The starting design was a 69-residue minibinder that lay against a universal stress protein from Ornithinimicrobium, using its first and fifth strands.

Target sequence: MPRTPVVLLAHVPHRSAAAAFEAAVRQAAFRRARLVIINATKGESLDDPQFAPYDQLRDLVERAREAGVAAEAEQPVGPEIETMILNRARTLPVEIIVLGTRRRSTVGKLFLGSTAQRVLMEAECEVLLVKGRSKGKSSRPTSSIRAGTASRGTL

Starting binder: MSRKEEVVLEFSKGDYEFRVVAYEDPDGEVAFVVEKDLTKPGKEWQVVPAKAEYDDDELRINMPRVRLR

Here is the predicted structure of the unmutated complex.
């Protein structure tokens, strides 16, 4: 029996979070997948800056559903964030894991924290690394082998 | 060299250094290549048979070869 594909968004309440969420919704719509938002934190969730408040997660789920994407959110707590993300990607039919990344204050270059590095190297599916947009003017699409015209109005 | 290159991403794992590089020729064609190098004194970047696409501040990548089984 085929299972509905999943896009797994590893959400952190950070400056890149909005761009990562939008990319995850677009991926889910394109793949006809459901969106699972995971906000994994270490056991000190009240003091952990990676912890997303409940109403933030609820709002993300509502926004995805308003865009026509079935969505749900999870907030597991444990000692190893990367392991929780990777295990979820193995237990669900995840086609792509979406992570926000940070720039190293230089143009164009992505910077991976330890979470993103482990996920990238150990995931068994595609990984989408999304840089937070400081503005809508991205540099020229150096990669655009015709992929840079994603129409967001069409699905 | 006549070919422009731009490093999009760098990271390390184990004894290897990895990078994703955009290679653009004068005609504006761009290819994204994942490369690895030993972090010891080696200077030989080797292509990893991984798929990478970078567009609009998004890098989509699949690195199955990196598992080094």
């Amino acid at each position: 029996m085929p299972r509905t594909p999943v896009v797994l968004l590893a959400h952190v309440p950070h400056r890149s979070a909005a761009a990562a969420f939008e990319a995850a919704v677009r991926q889910a719509a394109f793949r006809r997948a459901r969106l699972v938002i995971i906000n994994a934190t270490k056991g000190e969730s009240l003091d952990d800056p990676q912890f997303a408040p409940y109403d933030q997660l609820r709002d993300l789920v509502e926004r995805a559903r308003e865009a026509g994407v079935a969505a749900e959110a999870e907030q597991p707590v444990g000692p190893e964030i990367e392991t929780m993300i990777l295990n979820r990607a193995r237990t669900l039919p995840v086609e792509i894991i979406v992570l926000g990344t940070r720039r190293r204050s230089t143009v164009g270059k992505l910077f991976l924290g330890s979470t993103a590095q482990r996920v990238l190297m150990e995931a068994e599916c595609e990984v989408l690394l999304v840089k937070g947009r400081s503005k809508g003017k991205s540099s020229r699409p150096t990669s655009s082998i015709r992929a840079g015209t994603a129409s967001r109005g069409t699905l | 060299m006549s070919r422009k290159e731009e490093v999009v991403l760098e990271f390390s794992k184990g004894d290897y250094e990895f990078r994703v590089v955009a290679y653009e020729d004068p005609d504006g064609e761009v290819a994204f290549v994942v490369e690895k190098d030993l972090t010891k004194p080696g200077k030989e970047w080797q292509v990893v048979p991984a798929k990478a696409e970078y567009d609009d501040d998004e890098l989509r990548i699949n690195m199955p070869r990196v598992r080094l089984r």

Nothing here was measured: both structures and outcomes are computer predictions.

The binder's fifth strand paired with the target strand around Val127 and Leu129, while its first strand ran beside the target loop holding Lys109, Leu110 and Leu112. Binder residues Phe11, Phe18 and Met63 gathered around Met121 on a target helix.

The first design carried Lys13Tyr, in the first strand, where the lysine had rested against target Met121. Predicted affinity rose. The binder shifted, and the tyrosine kept that contact while adding a hydrogen bond to target Glu122. Its ring probably suited the methionine while its hydroxyl reached the acid. The mutation was kept.

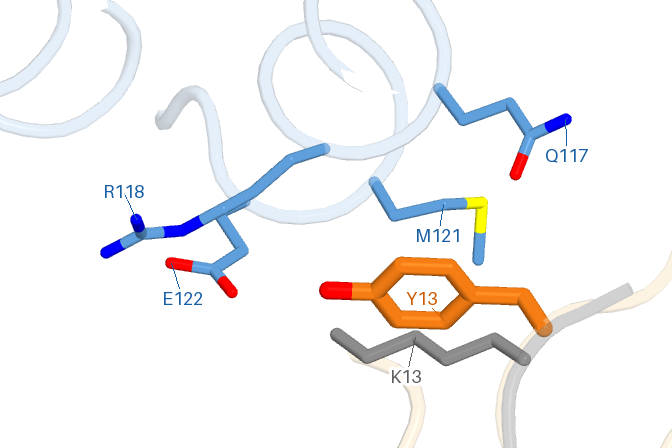
Lys13Tyr near target Met121 and Glu122, with the old side chain gray, the new one orange and target residues blue. These views use one predicted model apiece and draw its polar contacts as dashes; some don't hold up in repeat predictions, and the text doesn't count them.

Glu58Tyr replaced a fifth-strand glutamate that formed a salt bridge with target Arg26 and touched Val130. This design underperformed in silico and was dropped. The tyrosine hydrogen-bonded to Arg26 and met target Leu128 and Val130, but binder Asp57 lost its salt bridge to target Lys131. The extra nonpolar contact apparently did not repay the lost charge pairs.

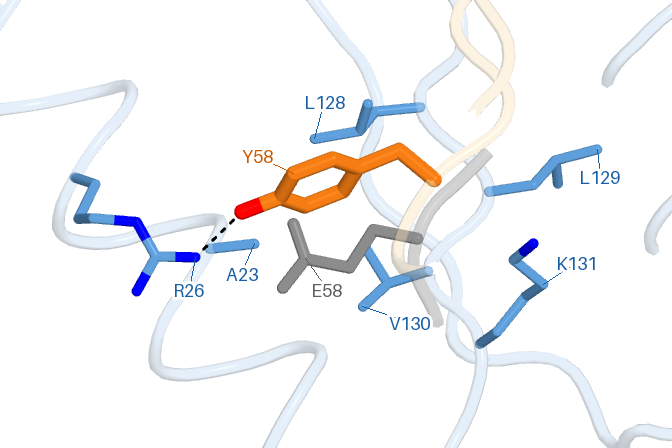
Glu58Tyr among target Arg26, Leu128 and Val130.

Next came Ile61Lys. The isoleucine leaned on target Leu120 and shared a backbone hydrogen bond with Val127. The calculation strongly disfavored the change, and no reliable binding mode emerged. Burying a charge against leucine, beside the paired backbones, would likely be costly.

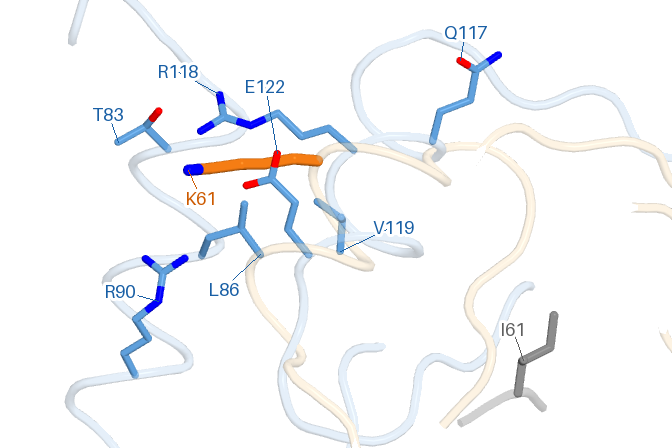
Ile61Lys laid onto the earlier pose, with target Arg118, Val119 and Glu122 drawn.

Phe32Val/Asp56Gly changed a third-strand residue and a loop residue, neither then in steady contact with the target. The predicted effect was positive, and both were carried forward. Val32 made no lasting contact, while the Gly56 backbone hydrogen-bonded to target Lys131 and binder Asp57 gave up its salt bridge there. Glycine may have eased the loop's fit, but neither mutation was tested alone.

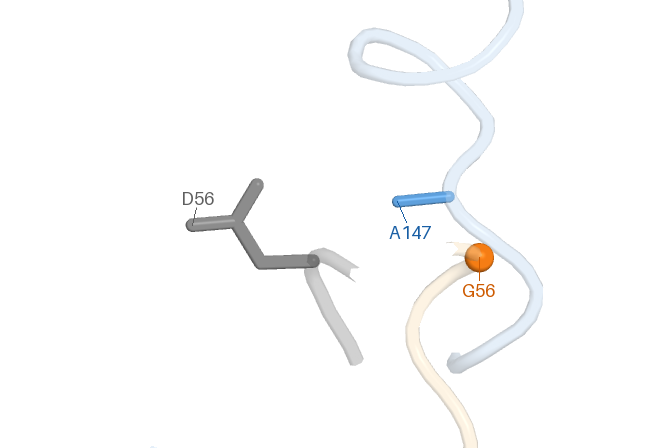
Asp56Gly near target Ala147, with the old binder laid onto the new pose.

In Leu9Lys/Glu58Leu, the first-strand leucine had nestled against target Leu110 and Leu112, and the glutamate had paired with target Arg26. Predicted affinity fell sharply, with no dependable placement of the binder. Putting a charge among leucines or removing the salt bridge could each have been responsible.

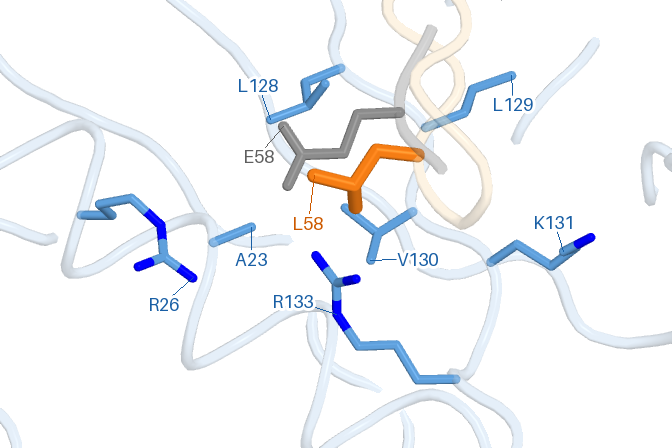
Glu58Leu near target Arg26, Leu128 and Val130.

Val8Arg/Tyr13Gly/Asp55Met/Arg60Trp followed. Val8 had contacted target Leu110 through backbone and side chain, Tyr13 had covered the Met121 helix, and Asp55 had no steady partner. Arg60 had lain across target Ile96, Glu126 and Leu128, forming a salt bridge with the glutamate. The combination was expected to reduce affinity greatly and gave no credible complex. Losing the tyrosine ring is one plausible cause among several.

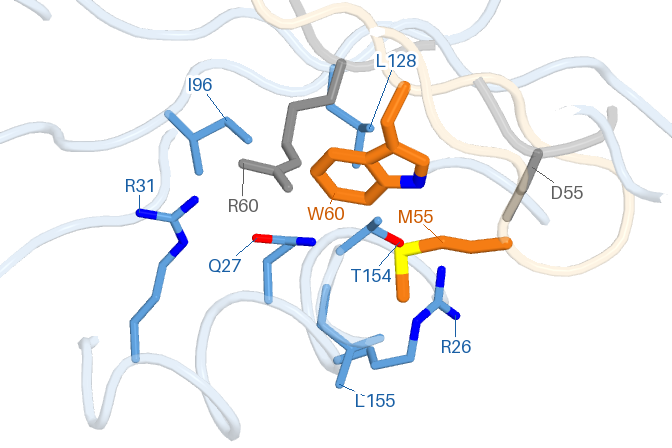
Arg60Trp and Asp55Met laid onto the earlier pose, with target Arg31, Ile96, Leu128 and Thr154.

Asp27Glu lengthened a loop residue that had no regular contact with the target. Predicted affinity was essentially unchanged. The glutamate found no partner either, and the mutation was not kept.

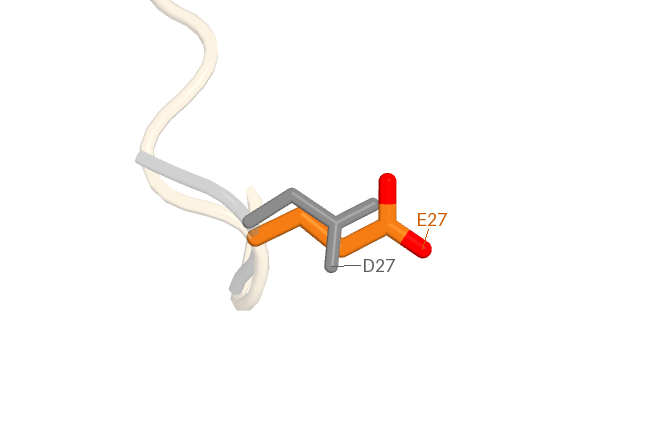
Asp27Glu, with no target residue close enough to draw.

The next design was Tyr54Phe/Leu59Met/Met63Trp/Arg65Ile. Tyr54 had grazed target Gly108 and Lys131, Leu59 had sat against target Leu110 and Leu129, Met63 had touched target Leu120 and Met121, and Arg65 had formed a salt bridge with target Glu124. It underperformed badly in silico. Met59 kept Leu129 but missed Leu110, Trp63 traded packing against Leu120 for a hydrogen bond to its backbone, and Phe54 and Ile65 made no steady contacts. Looser nonpolar packing and the lost salt bridge may both have contributed.

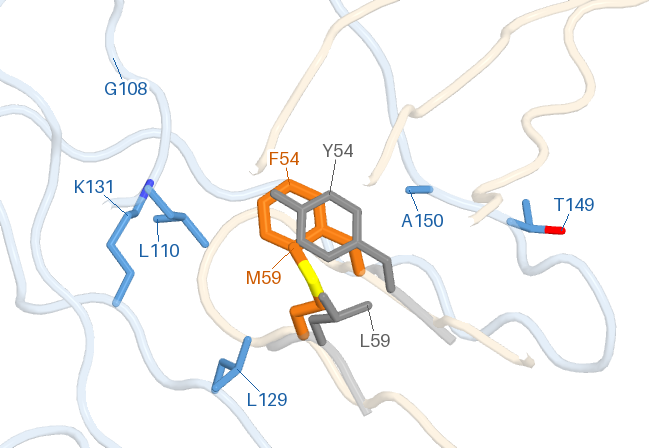
Leu59Met and Tyr54Phe near target Gly108, Leu110, Leu129 and Lys131.

Asp25Ser removed a charge from a binder loop position with no consistent target contact. The calculation was indifferent to it. Serine engaged nothing either, and the best design so far stayed as it was.

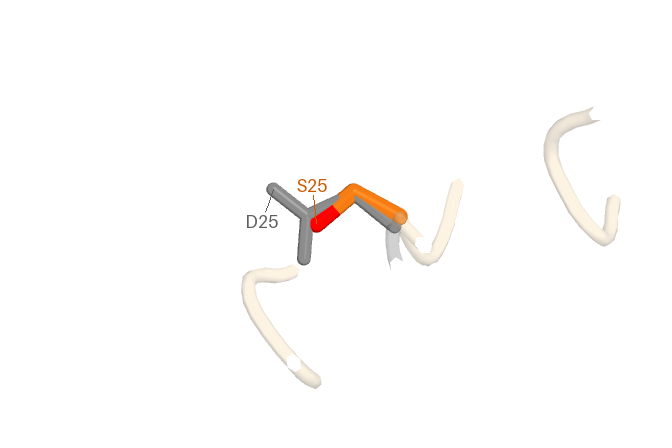
Asp25Ser, with no target residue within drawing range.

Asp57Glu/Leu59Ile/Arg60Ala/Met63Phe altered the fifth strand and its flanking loops. The old residues had supplied, respectively, a backbone bond to target Lys131, contact with Leu110 and Leu129, cover for Ile96, Glu126 and Leu128, and contact with Leu120 and Met121. The predicted effect was negative. Glu57 and Phe63 preserved their contacts, but Ile59 kept only its backbone bond to Leu129, Ala60 hardly reached the target, and binder Val8 let go of target Leu110. Strand pairing apparently could not make up for the lost side-chain packing.

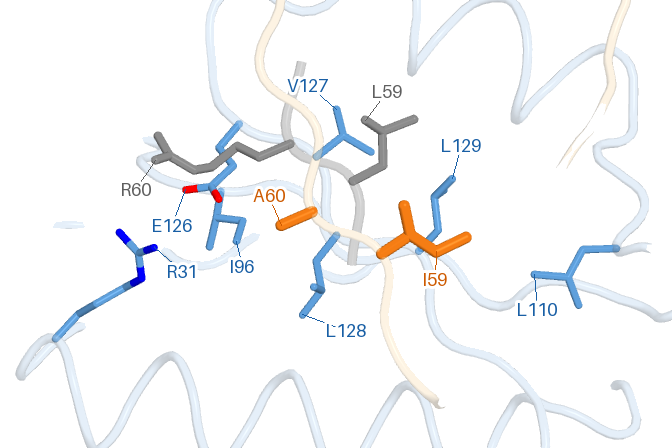
Arg60Ala and Leu59Ile beside target Leu110, Glu126, Leu128 and Leu129.

Glu10Pro/Glu24Asp involved a first-strand glutamate paired with target Lys109 and a second-strand one with no steady partner. Predicted affinity stayed about level, and neither was adopted. Pro10 only brushed target Leu110, Asp24 remained uninvolved, and binder Val7 lost touch with Lys109. The contacts to that lysine therefore seemed dispensable.

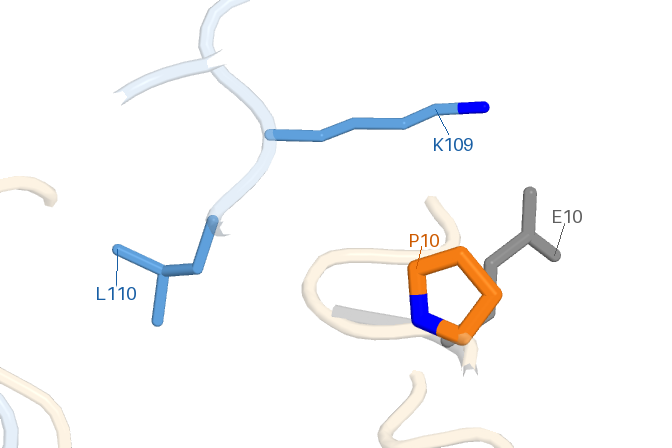
Glu10Pro beside target Lys109 and Leu110.

Arg60Tyr changed only the arginine that paired with target Glu126, which also sat close to the like charge of target Arg31. In silico it performed on a par with the best design so far and was not kept. The tyrosine still covered target Ile96, Glu126 and Leu128, and hydrogen-bonded to Gln27. That bond and relief from repulsion may have offset the missing salt bridge.

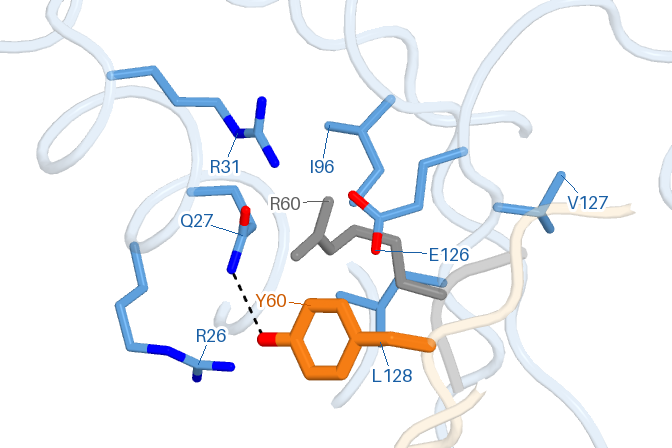
Arg60Tyr among target Gln27, Arg31, Ile96, Glu126 and Leu128.

In Glu53Ile/Asp57Glu/Leu59Phe/Arg65Leu, Glu53 had no steady contact, Asp57 had a backbone bond to target Lys131, Leu59 touched target Leu110 and Leu129, and Arg65 paired with target Glu124. The calculation heavily disfavored the set and could not settle on a bound arrangement. Phenylalanine may have fitted poorly between the leucines, though the loss of Arg65 could also have mattered.

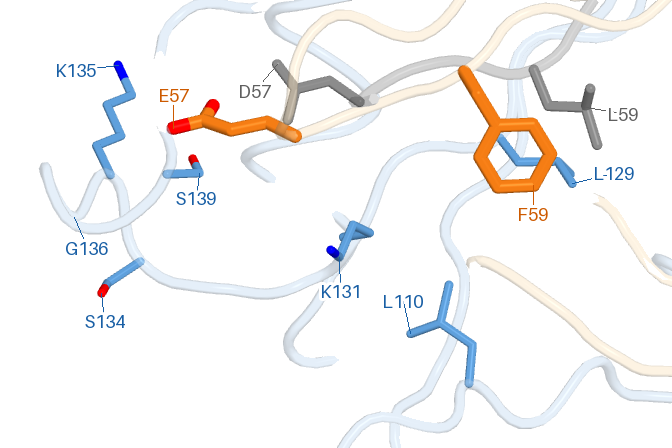
Leu59Phe and Asp57Glu near target Leu110, Leu129 and Lys131.

Lys36Arg/Pro64Lys changed a third-strand residue and one in the binder's short helix, neither in lasting contact with the target. The pair was expected to enhance affinity, and both were retained. Arg36 still had no partner, whereas Lys64 lay against target Glu124. A positive side chain plausibly suits that acidic spot, although no salt bridge appeared and the mutations were not separated.

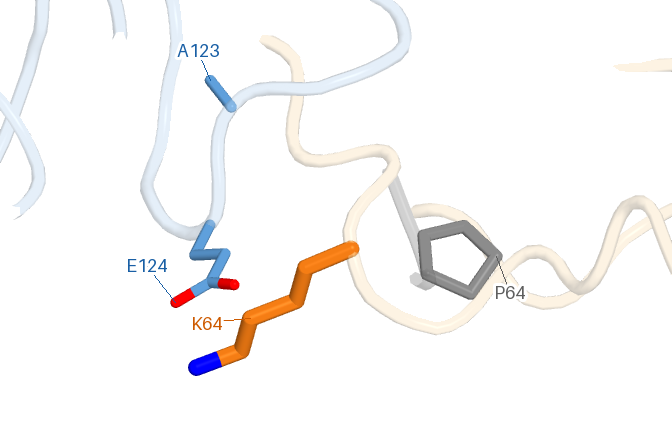
Pro64Lys beside target Ala123 and Glu124.

Phe11Lys/Leu59Thr replaced the phenylalanine lying among target Leu112, Gln117, Leu120 and Met121, and the leucine touching target Leu110 and Leu129. Predicted affinity fell steeply, and the binder had no well-defined position. A charge at one site and a small polar group at the other probably left this greasy surface poorly matched.

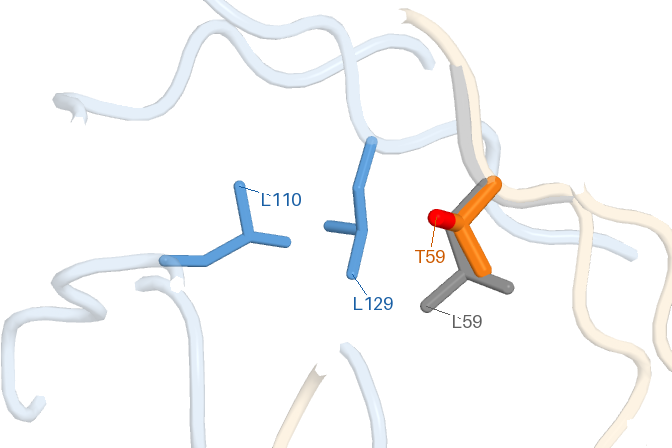
Leu59Thr near target Leu110 and Leu129.

Then came Glu29Ile/Glu53Arg/Arg60Leu/Ile61Leu. Neither glutamate had steady target contacts, Arg60 lay between target Glu126 and Arg31, and Ile61 touched target Leu120. This design outperformed the best design so far in silico and replaced it. Ile29 and Arg53 stayed out of contact, Leu60 rested on target Glu126 and Leu128, and Leu61 kept Leu120 and the backbone bond to Val127. As the binder shifted, its Glu58 reached target Leu128, and its Arg67 met target Glu122 and hydrogen-bonded to the Met121 backbone. The gain may reflect this reseating and less repulsion from Arg31, but no single mutation can be credited.

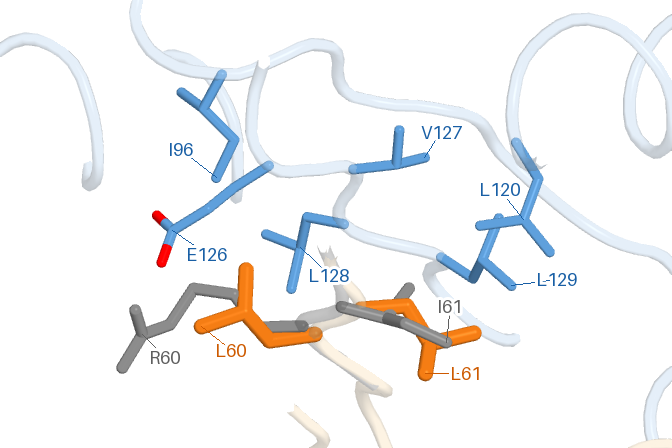
Arg60Leu and Ile61Leu against target Leu120, Glu126, Val127 and Leu128.

Phe11His/Arg53Tyr changed the ring resting among target Leu112, Gln117, Leu120 and Met121, along with an arginine that had no steady partner. The predicted effect was strongly negative. His11 kept Gln117 and Met121 but lost both leucines, while Tyr53 merely skimmed target Arg146. Binder Tyr13 and Arg67 also lost their hydrogen bonds to the helix. Histidine was probably too small and polar for the site, though it was not tested alone.

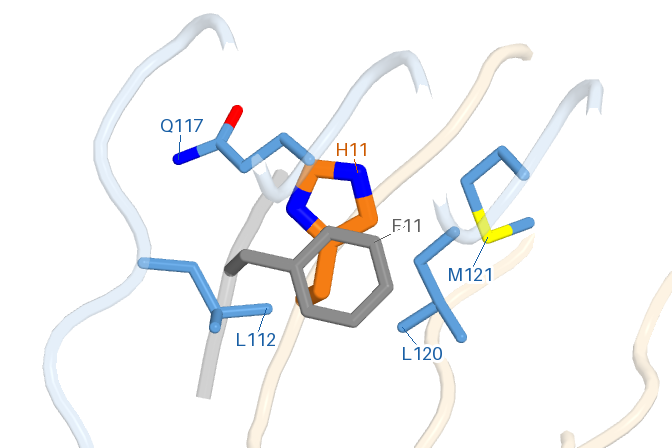
Phe11His among target Leu112, Gln117, Leu120 and Met121.

Asp55Asn/Asp57Phe altered the loop before the fifth strand. Asp55 had grazed target Ile145, while Asp57 had a backbone bond to target Lys131, a hydrogen bond to Ser134 and a salt bridge with Arg146. Predicted affinity hardly moved, and the pair was left out. Asn55 brushed the target's tail, and Phe57 kept only the backbone bond, suggesting that the aspartate's side-chain contacts added little.

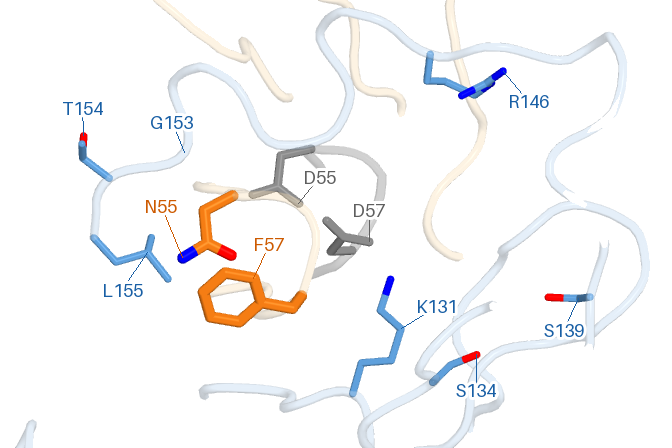
Asp57Phe and Asp55Asn near target Lys131, Ser134, Arg146 and Thr154.

The best design overall was Lys13Tyr/Glu29Ile/Phe32Val/Lys36Arg/Glu53Arg/Asp56Gly/Arg60Leu/Ile61Leu/Pro64Lys. The calculation favored it far above the start and placed its interface with confidence.

Final binder: MSRKEEVVLEFSYGDYEFRVVAYEDPDGIVAVVVERDLTKPGKEWQVVPAKARYDGDELLLNMKRVRLR

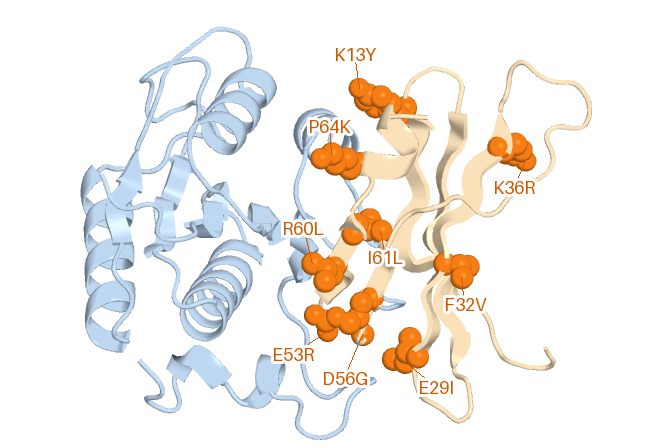
The final complex, with the target pale blue, the binder pale orange and side chains that differ from the start as orange spheres.

For this target, the predictions favored a binder strand paired with the backbone of target Val127, Leu129 and Lys131, alongside nonpolar side chains covering target Leu110, Leu112, Leu120 and Met121. On the binder, that meant leucine at 9 and 59, phenylalanine at 11, and leucine or isoleucine at 61. Every design that replaced Leu59 or Phe11 fared worse, though always with other mutations present.

Around that core, the predictions favored binder Tyr13 reaching target Glu122 and binder Glu58 paired with target Arg26. Gly56 and Lys64 came with improved designs, and those that removed Arg65, beside target Glu124, scored poorly. Binder position 60 accepted arginine, tyrosine or leucine over target Leu128, while the salt bridges from binder 10 and 57 appeared optional. The main things to avoid, by these calculations, were charged or polar side chains at binder 9, 11, 59 and 61, and mutations that kept the backbone pairing but gave up the packing beside it.